# Shaping a minibinder for a Pseudomonas heme oxygenase

Our target is a heme oxygenase from Pseudomonas, an enzyme that opens the heme ring to make biliverdin. The site is a mostly helical surface, where a nonpolar strip is bordered by loops and charged side chains.

Here is the target: MLRIATAVQHKRLEARLPLTHPQLDQATYKRIIEAYYGFHAPLQRRIEGFLGAEGANPQRQKIPALLKDLHALGLTAEQIAALPVCCELPTLDSHARLLGVMYVMEGATLGGQVLRRIIADRLAIGPDNGGEFLDVYGRDTGRLWKDFLKELAASDHPDYNQQTVDAACATFSCFEGWLEGTGVLL

And here is our starting binder, a helical protein of 65 residues: GSNLTKEDLEFLDKLADYVASVARMFKREGADPKYLENAIQGAVGYMSDEEEKELRRLIDEKLKQ

A model of the two together, with the target as the first chain:
Amino acid sequence: MLRIATAVQHKRLEARLPLTHPQLDQATYKRIIEAYYGFHAPLQRRIEGFLGAEGANPQRQKIPALLKDLHALGLTAEQIAALPVCCELPTLDSHARLLGVMYVMEGATLGGQVLRRIIADRLAIGPDNGGEFLDVYGRDTGRLWKDFLKELAASDHPDYNQQTVDAACATFSCFEGWLEGTGVLL
Amino acid sequence: GSNLTKEDLEFLDKLADYVASVARMFKREGADPKYLENAIQGAVGYMSDEEEKELRRLIDEKLKQ
């Protein structure tokens, strides 16, 4: 359901992301990590606001890895605080919509797994010099995705499934629109 | 072997789709064949031998399509 409904948007965004492009250089990679922070930071704050302090899963934290990467890529704390952030985020007013948002954001960690060895070979980038986010969950990547799939299956309900699909599609649209505005897309 | 759960198989199939998509993109661009193996090794990460074997089978199947 979600995989089929989002497949076209996912493949379109993948084709436009420079991370898979042969001409990728370190300057472009740095701009991509900056843009990723600009999307993920405000999205994570919205997720935490929706769930409350006790609801957010600490094992799914992505921001520390992005901050580590930005520092390694040469940004100071002051420069990071001044980075543009995304204001047009997907609607997040129900658990069904949270699942749709998470489908996209957690699924992207699988993409990072595929890319990390390629980026390391092309740019000499690993976890200590800008590549931590590409392997944000490390050895836990498969387990965290499978745990999410179990949660998604347990929430499968005809009354709510369309909200989940709509939120996943909206998340891809917001992310692509944000990346478009930053100028990093092909 | 047959110890892979439904969730394991869905995870491996999604990952294989992504590897195959990236591999096709590299083939169209004339990229070095080493990048397919790099994508596979990245995706394998911390997998068991059983999971890796199934992942590679799935990737091979998808690249024939």

Every structure and outcome we will see is a computer prediction, with nothing measured at the bench.

## The polar edges

We begin with D8E+Y35A, which leaves the binder's predicted hold on the target looser than at the start. The longer Glu8 keeps the salt bridge to target Lys146. But binder Tyr35 lay against target Ile118 and Arg122 and hydrogen bonded to Asp121, and alanine keeps none of that. The missing ring is the likelier cause, though the two changes are not tested separately.

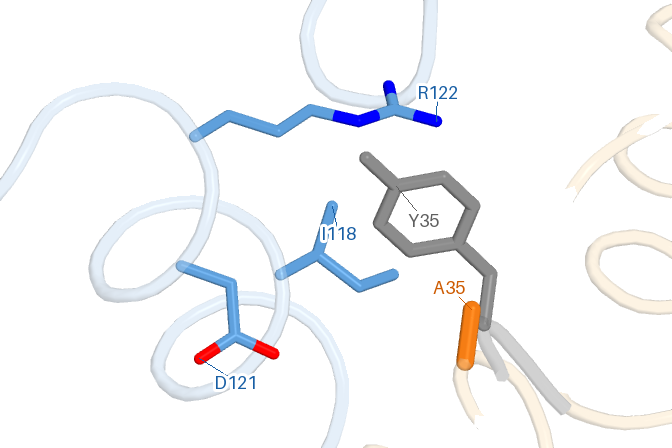
Y35A beside target Ile118, Asp121 and Arg122, with the old side chain gray, the new one orange and target residues blue. Each close-up shows one of several predicted models, with close polar atoms joined by dashes; a bond that most other predictions lack is treated as absent in the text.

Carrying F26Q, the binder is probably no different in strength from the starting design. Phenylalanine rested on target Ile118, whereas glutamine hydrogen bonds to the backbone of target Thr20. A polar contact seems to make up for a greasy one. We keep the starting design.

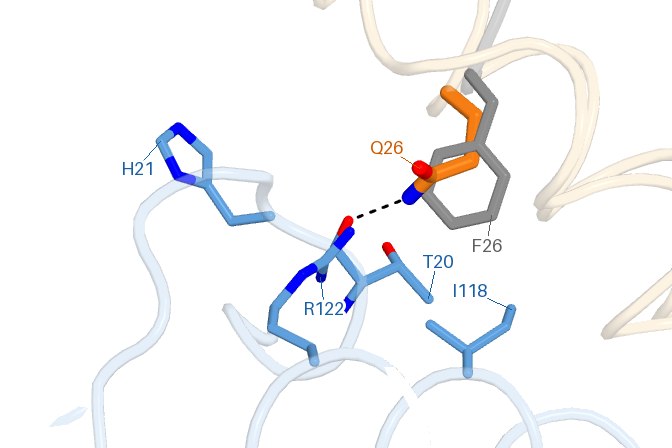
F26Q with target Thr20, His21, Ile118 and Arg122.

With D17K, predicted affinity holds. Reversing the charge removes a salt bridge to target Arg3, and the lysine only grazes target Asp156. The binder also docks differently, so this says little about the worth of that bridge. We keep Asp17.

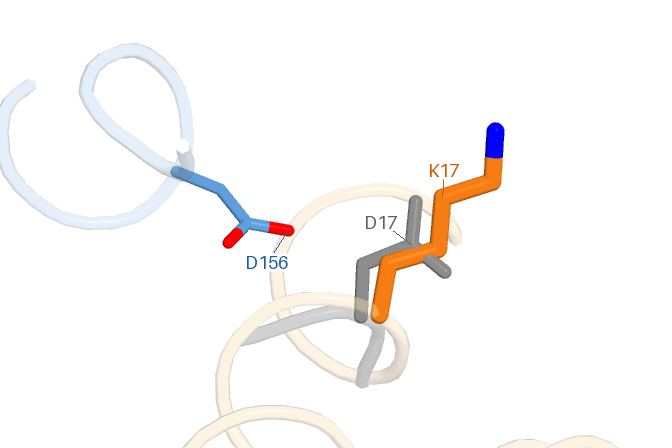
D17K near target Asp156, with the old binder laid onto the new pose.

## Helix 2 and its neighbor, helix 3

A43V pushes predicted binding upward. Binder Ala43 met target Gln113 through a backbone hydrogen bond, while valine's branched side chain nestles against both Gln113 and Val114. Elsewhere, binder Tyr18 gains hydrogen bonds to target His10 and the backbone of Gly107, and binder Val22 reaches target Leu115. A little extra nonpolar bulk apparently seats the binder better. This becomes the best design so far.

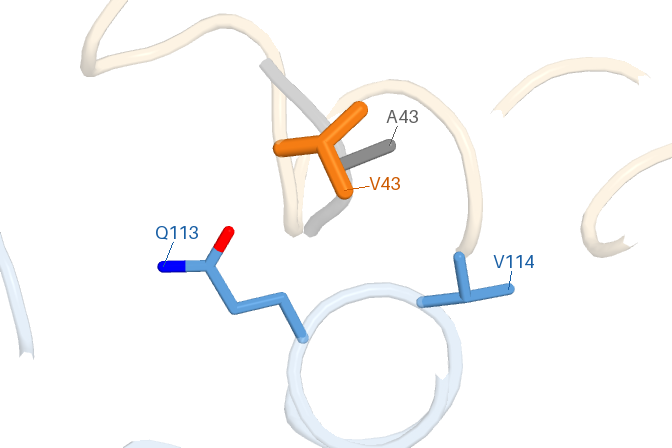
A43V against target Gln113 and Val114.

E51A leaves the predicted hold far looser than in the best design so far. Binder Glu51, on helix 3, formed a salt bridge with target Lys146, which alanine cannot do. The complex no longer has a reliable placement, so we cannot tell whether that bridge is the reason. Glu51 stays.

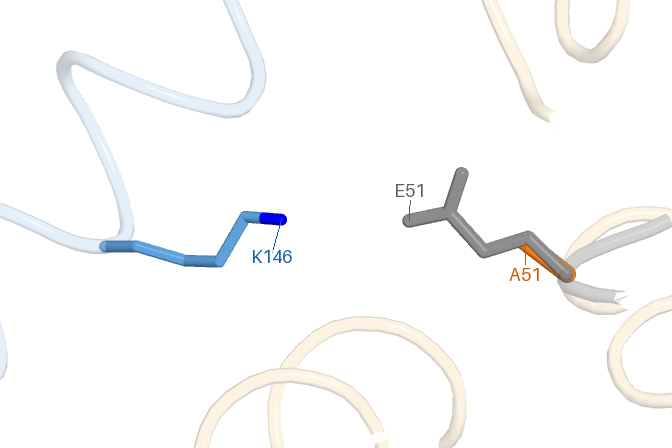
E51A near target Lys146, with the variant laid onto the earlier design's pose.

Carrying V43F+Y46H, the binder is probably much weaker, and we set it aside. Binder Tyr46 had spread across target Gln113, Arg116, Gly138 and Arg139, hydrogen bonding to Asp135. Histidine may fall short there, or phenylalanine may be too large for valine's place by target Gln113 and Val114. The docking is too uncertain to say.

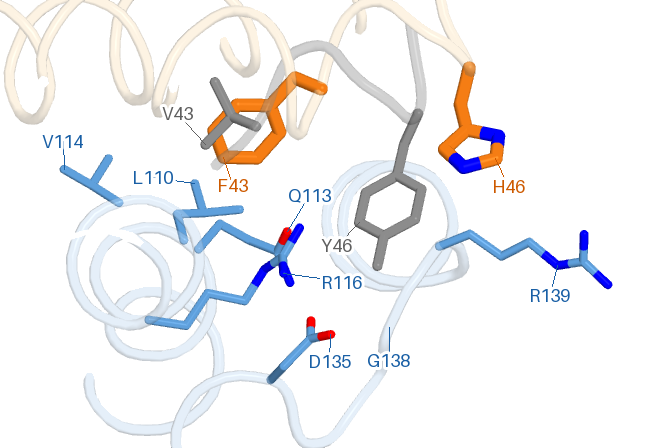
V43F+Y46H among target residues including Gln113, Val114, Arg116, Asp135 and Arg139.

## Along helix 1

As a result of M25L+F26A, predicted affinity decreases sharply. Binder Met25 touched target Glu14, Ala15, Thr20 and His21, while binder Phe26 spanned target Thr20 through Pro22 and Ile118. No dependable pose emerges for the new pair, and we drop it. Glutamine was tolerated at 26 earlier, so the ring itself may be dispensable; shrinking to alanine, or trading flexible methionine for branched leucine, could be the trouble.

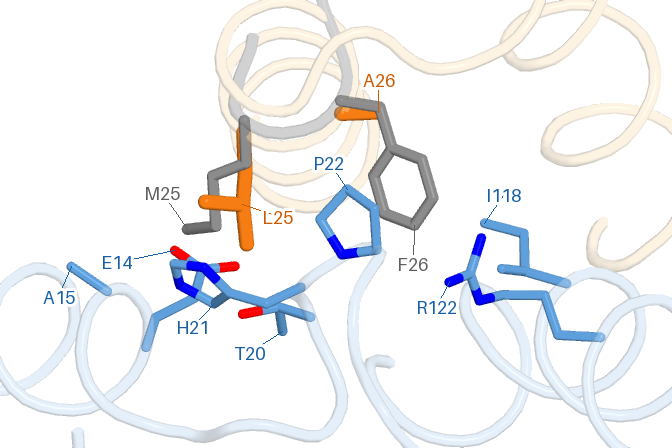
M25L+F26A near target Glu14, Thr20, His21, Pro22 and Ile118, with the variant laid onto the earlier design's pose.

K14F+Y18D basically moves predicted binding nowhere. Binder Lys14 lay along target Gly107, Leu110 and Trp145. Binder Tyr18 covered target His10, Glu14, Leu110, Gly111 and Val114, besides making its hydrogen bonds. Neither replacement keeps a consistent contact, so the contacts do not explain the tie. We stay with the A43V design.

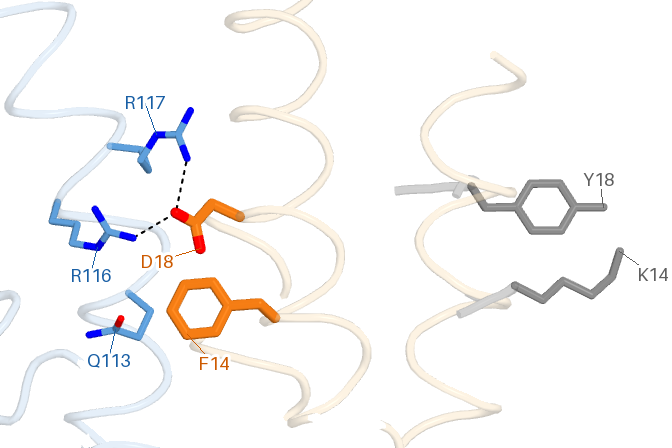
K14F+Y18D with target Gln113, Arg116 and Arg117, the old binder laid onto the new pose.

F11W+L15V leaves the predicted hold tighter. Tryptophan meets the same target residues as phenylalanine did, Leu110, Gly142, Trp145 and Lys146, and valine stays on target Leu110. A broader ring beside a smaller neighbor may fill this patch more snugly, but we cannot credit either change alone. Some contacts disappear, including binder Glu51's bridge to target Lys146, so that bridge is evidently not required here. This is now the best design so far, and we carry both changes forward with A43V.

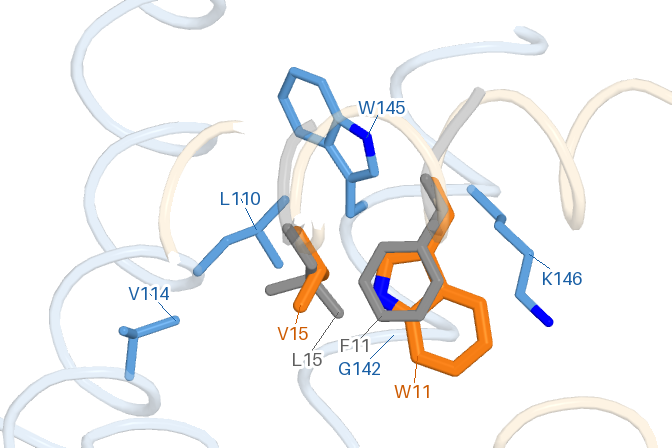
F11W+L15V against target Leu110, Val114, Gly142, Trp145 and Lys146.

## Helix 2 and the flanking positions of helix 1

Carrying A39I, the binder is probably far weaker than the best design so far. Binder Ala39 only brushed target Gln113, Val114 and Ile118. Isoleucine reaches target Arg117, but binder Val19, Ser21 and Lys34 lose their contacts with target Val114, Glu14 and Asp121, respectively. The added bulk seems to nudge the binder out of its seat, and we keep alanine.

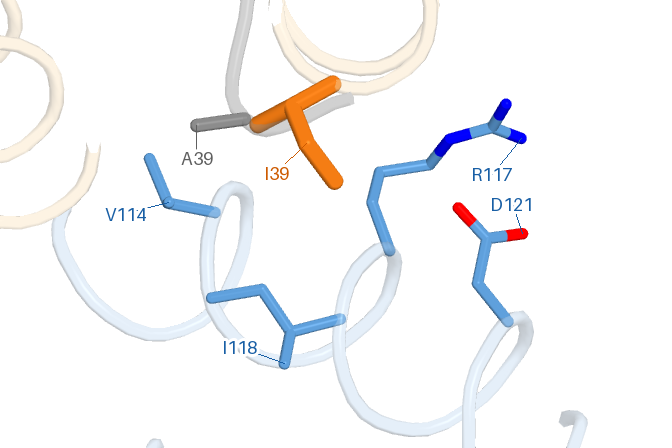
A39I among target Val114, Arg117, Ile118 and Asp121.

With E29A+Y46F, predicted affinity drops steeply. Position 29 touches target Pro22 either way. At 46, removing the hydroxyl removes the hydrogen bond to target Asp135, and the ring moves from target Arg116, Gly138 and Arg139 toward Thr141 and Gly142. That suggests the hydroxyl anchors the ring, although E29A may contribute. Neither change is kept.

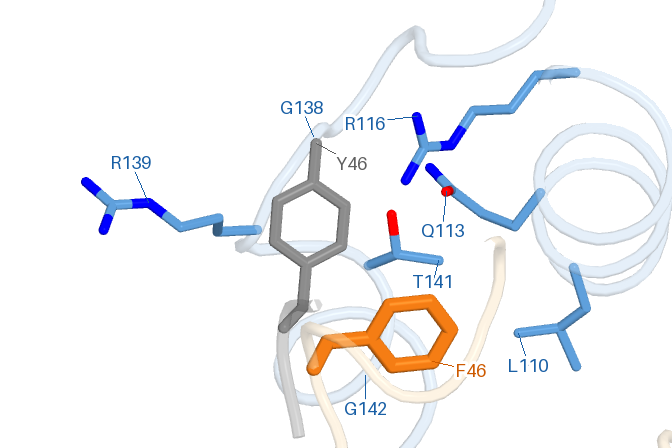
Y46F among target residues including Gln113, Arg116, Arg139, Thr141 and Gly142.

D17P+Y35L pushes predicted binding far downward, and we discard it. Proline gives up the salt bridge to target Arg3 and may distort helix 1. Leucine cannot make tyrosine's hydrogen bond to target Asp121. The binder takes another pose, with Leu35 against target Val165, Ala168 and Cys169, and either change could be responsible.

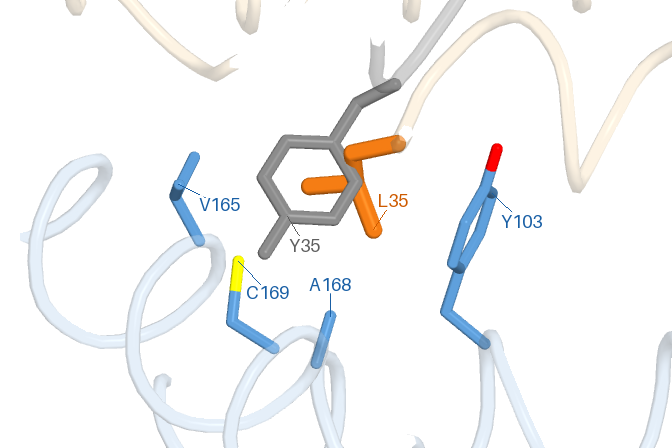
Y35L with target Tyr103, Val165, Ala168 and Cys169, the old binder laid onto the new pose.

E7W+Y46A leaves the predicted hold much looser. Binder Trp7 adds target Leu149 and Ala153 to glutamate's contacts with Lys146 and Lys150. Binder Ala46, however, retains only target Arg139. Whatever the tryptophan offers probably cannot replace the tyrosine's broad contact and hydrogen bond, so we move on without either change.

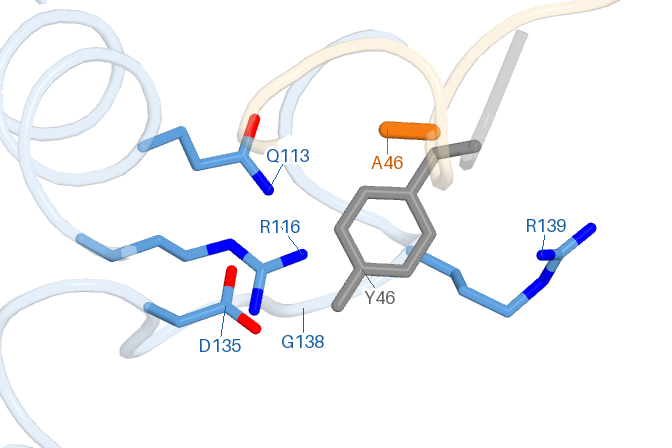
Y46A with target Gln113, Arg116, Asp135, Gly138 and Arg139.

Carrying E10Q+Y46L, the binder is probably much weaker, and it too is dropped. Binder Glu10 hardly reached target Leu149, so suspicion falls on position 46, where leucine has neither ring nor hydroxyl to offer target Arg116 and Asp135. With no trustworthy pose, that remains an inference.

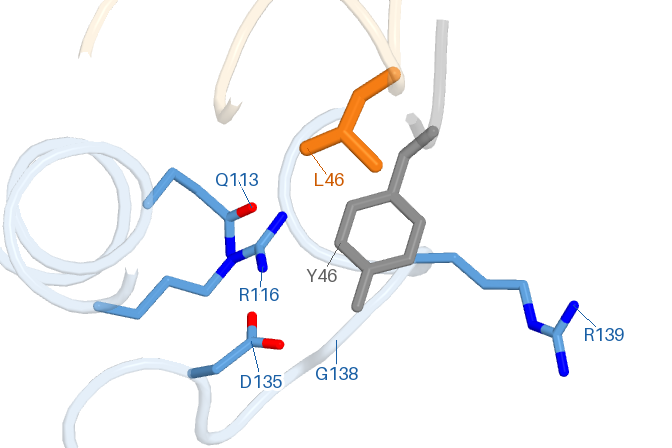
Y46L with target Gln113, Arg116, Asp135, Gly138 and Arg139.

As a result of W11F+A39I, predicted affinity decreases greatly. Phenylalanine keeps tryptophan's partners on the target. Isoleucine presses against target Val114, Arg117 and Ile118, while binder Val15 and Val19 lose target Leu110 and Val114, respectively. A39I was already very costly alone, so we learn little about position 11, and keep neither change.

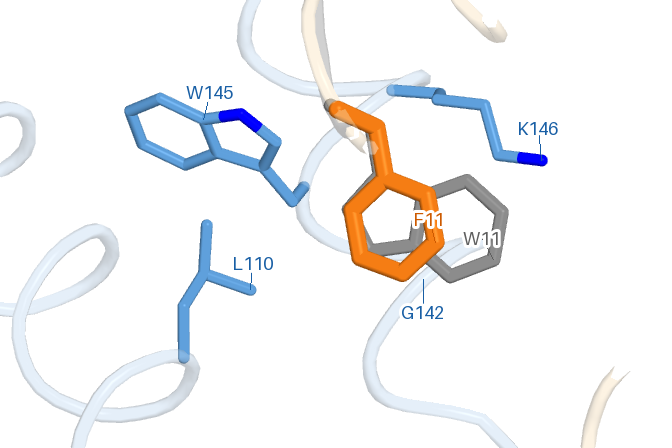
W11F against target Leu110, Gly142, Trp145 and Lys146.

## The whole interface

The best design overall carries F11W+L15V+A43V. It is predicted to bind far better than the start, with a confidently modelled interface.

Here is its sequence: GSNLTKEDLEWLDKVADYVASVARMFKREGADPKYLENAIQGVVGYMSDEEEKELRRLIDEKLKQ

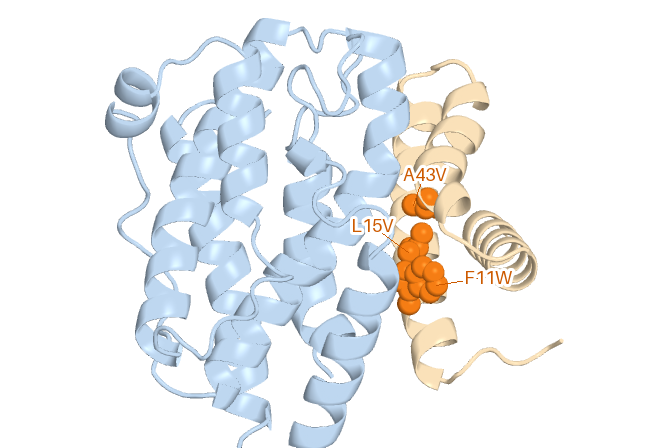
The final complex, with the target pale blue, the binder pale orange and the side chains that differ from the start as orange spheres.

So what does this target want? The predictions favor closely fitted nonpolar side chains along its central strip. That means valine at binder position 43 against target Gln113 and Val114, and tryptophan at 11 paired with valine at 15 around target Leu110. Position 39 is best left small.

Toward the edges, they favor tyrosines that combine a broad ring with a hydrogen bond: binder Tyr46 to target Asp135, and binder Tyr35 to target Asp121. Every design replacing either fares worse, though always with a second change alongside. Binder Glu51 and the Met25 and Phe26 pair are also worth keeping, for less clear reasons. Positions 14, 17 and 18 look more forgiving, although their replacements give up the original contacts.

The predictions argue against isoleucine at 39, alanine at 51 and stripping away those edge tyrosines. They also suggest caution with a large ring at 43 or a proline within helix 1.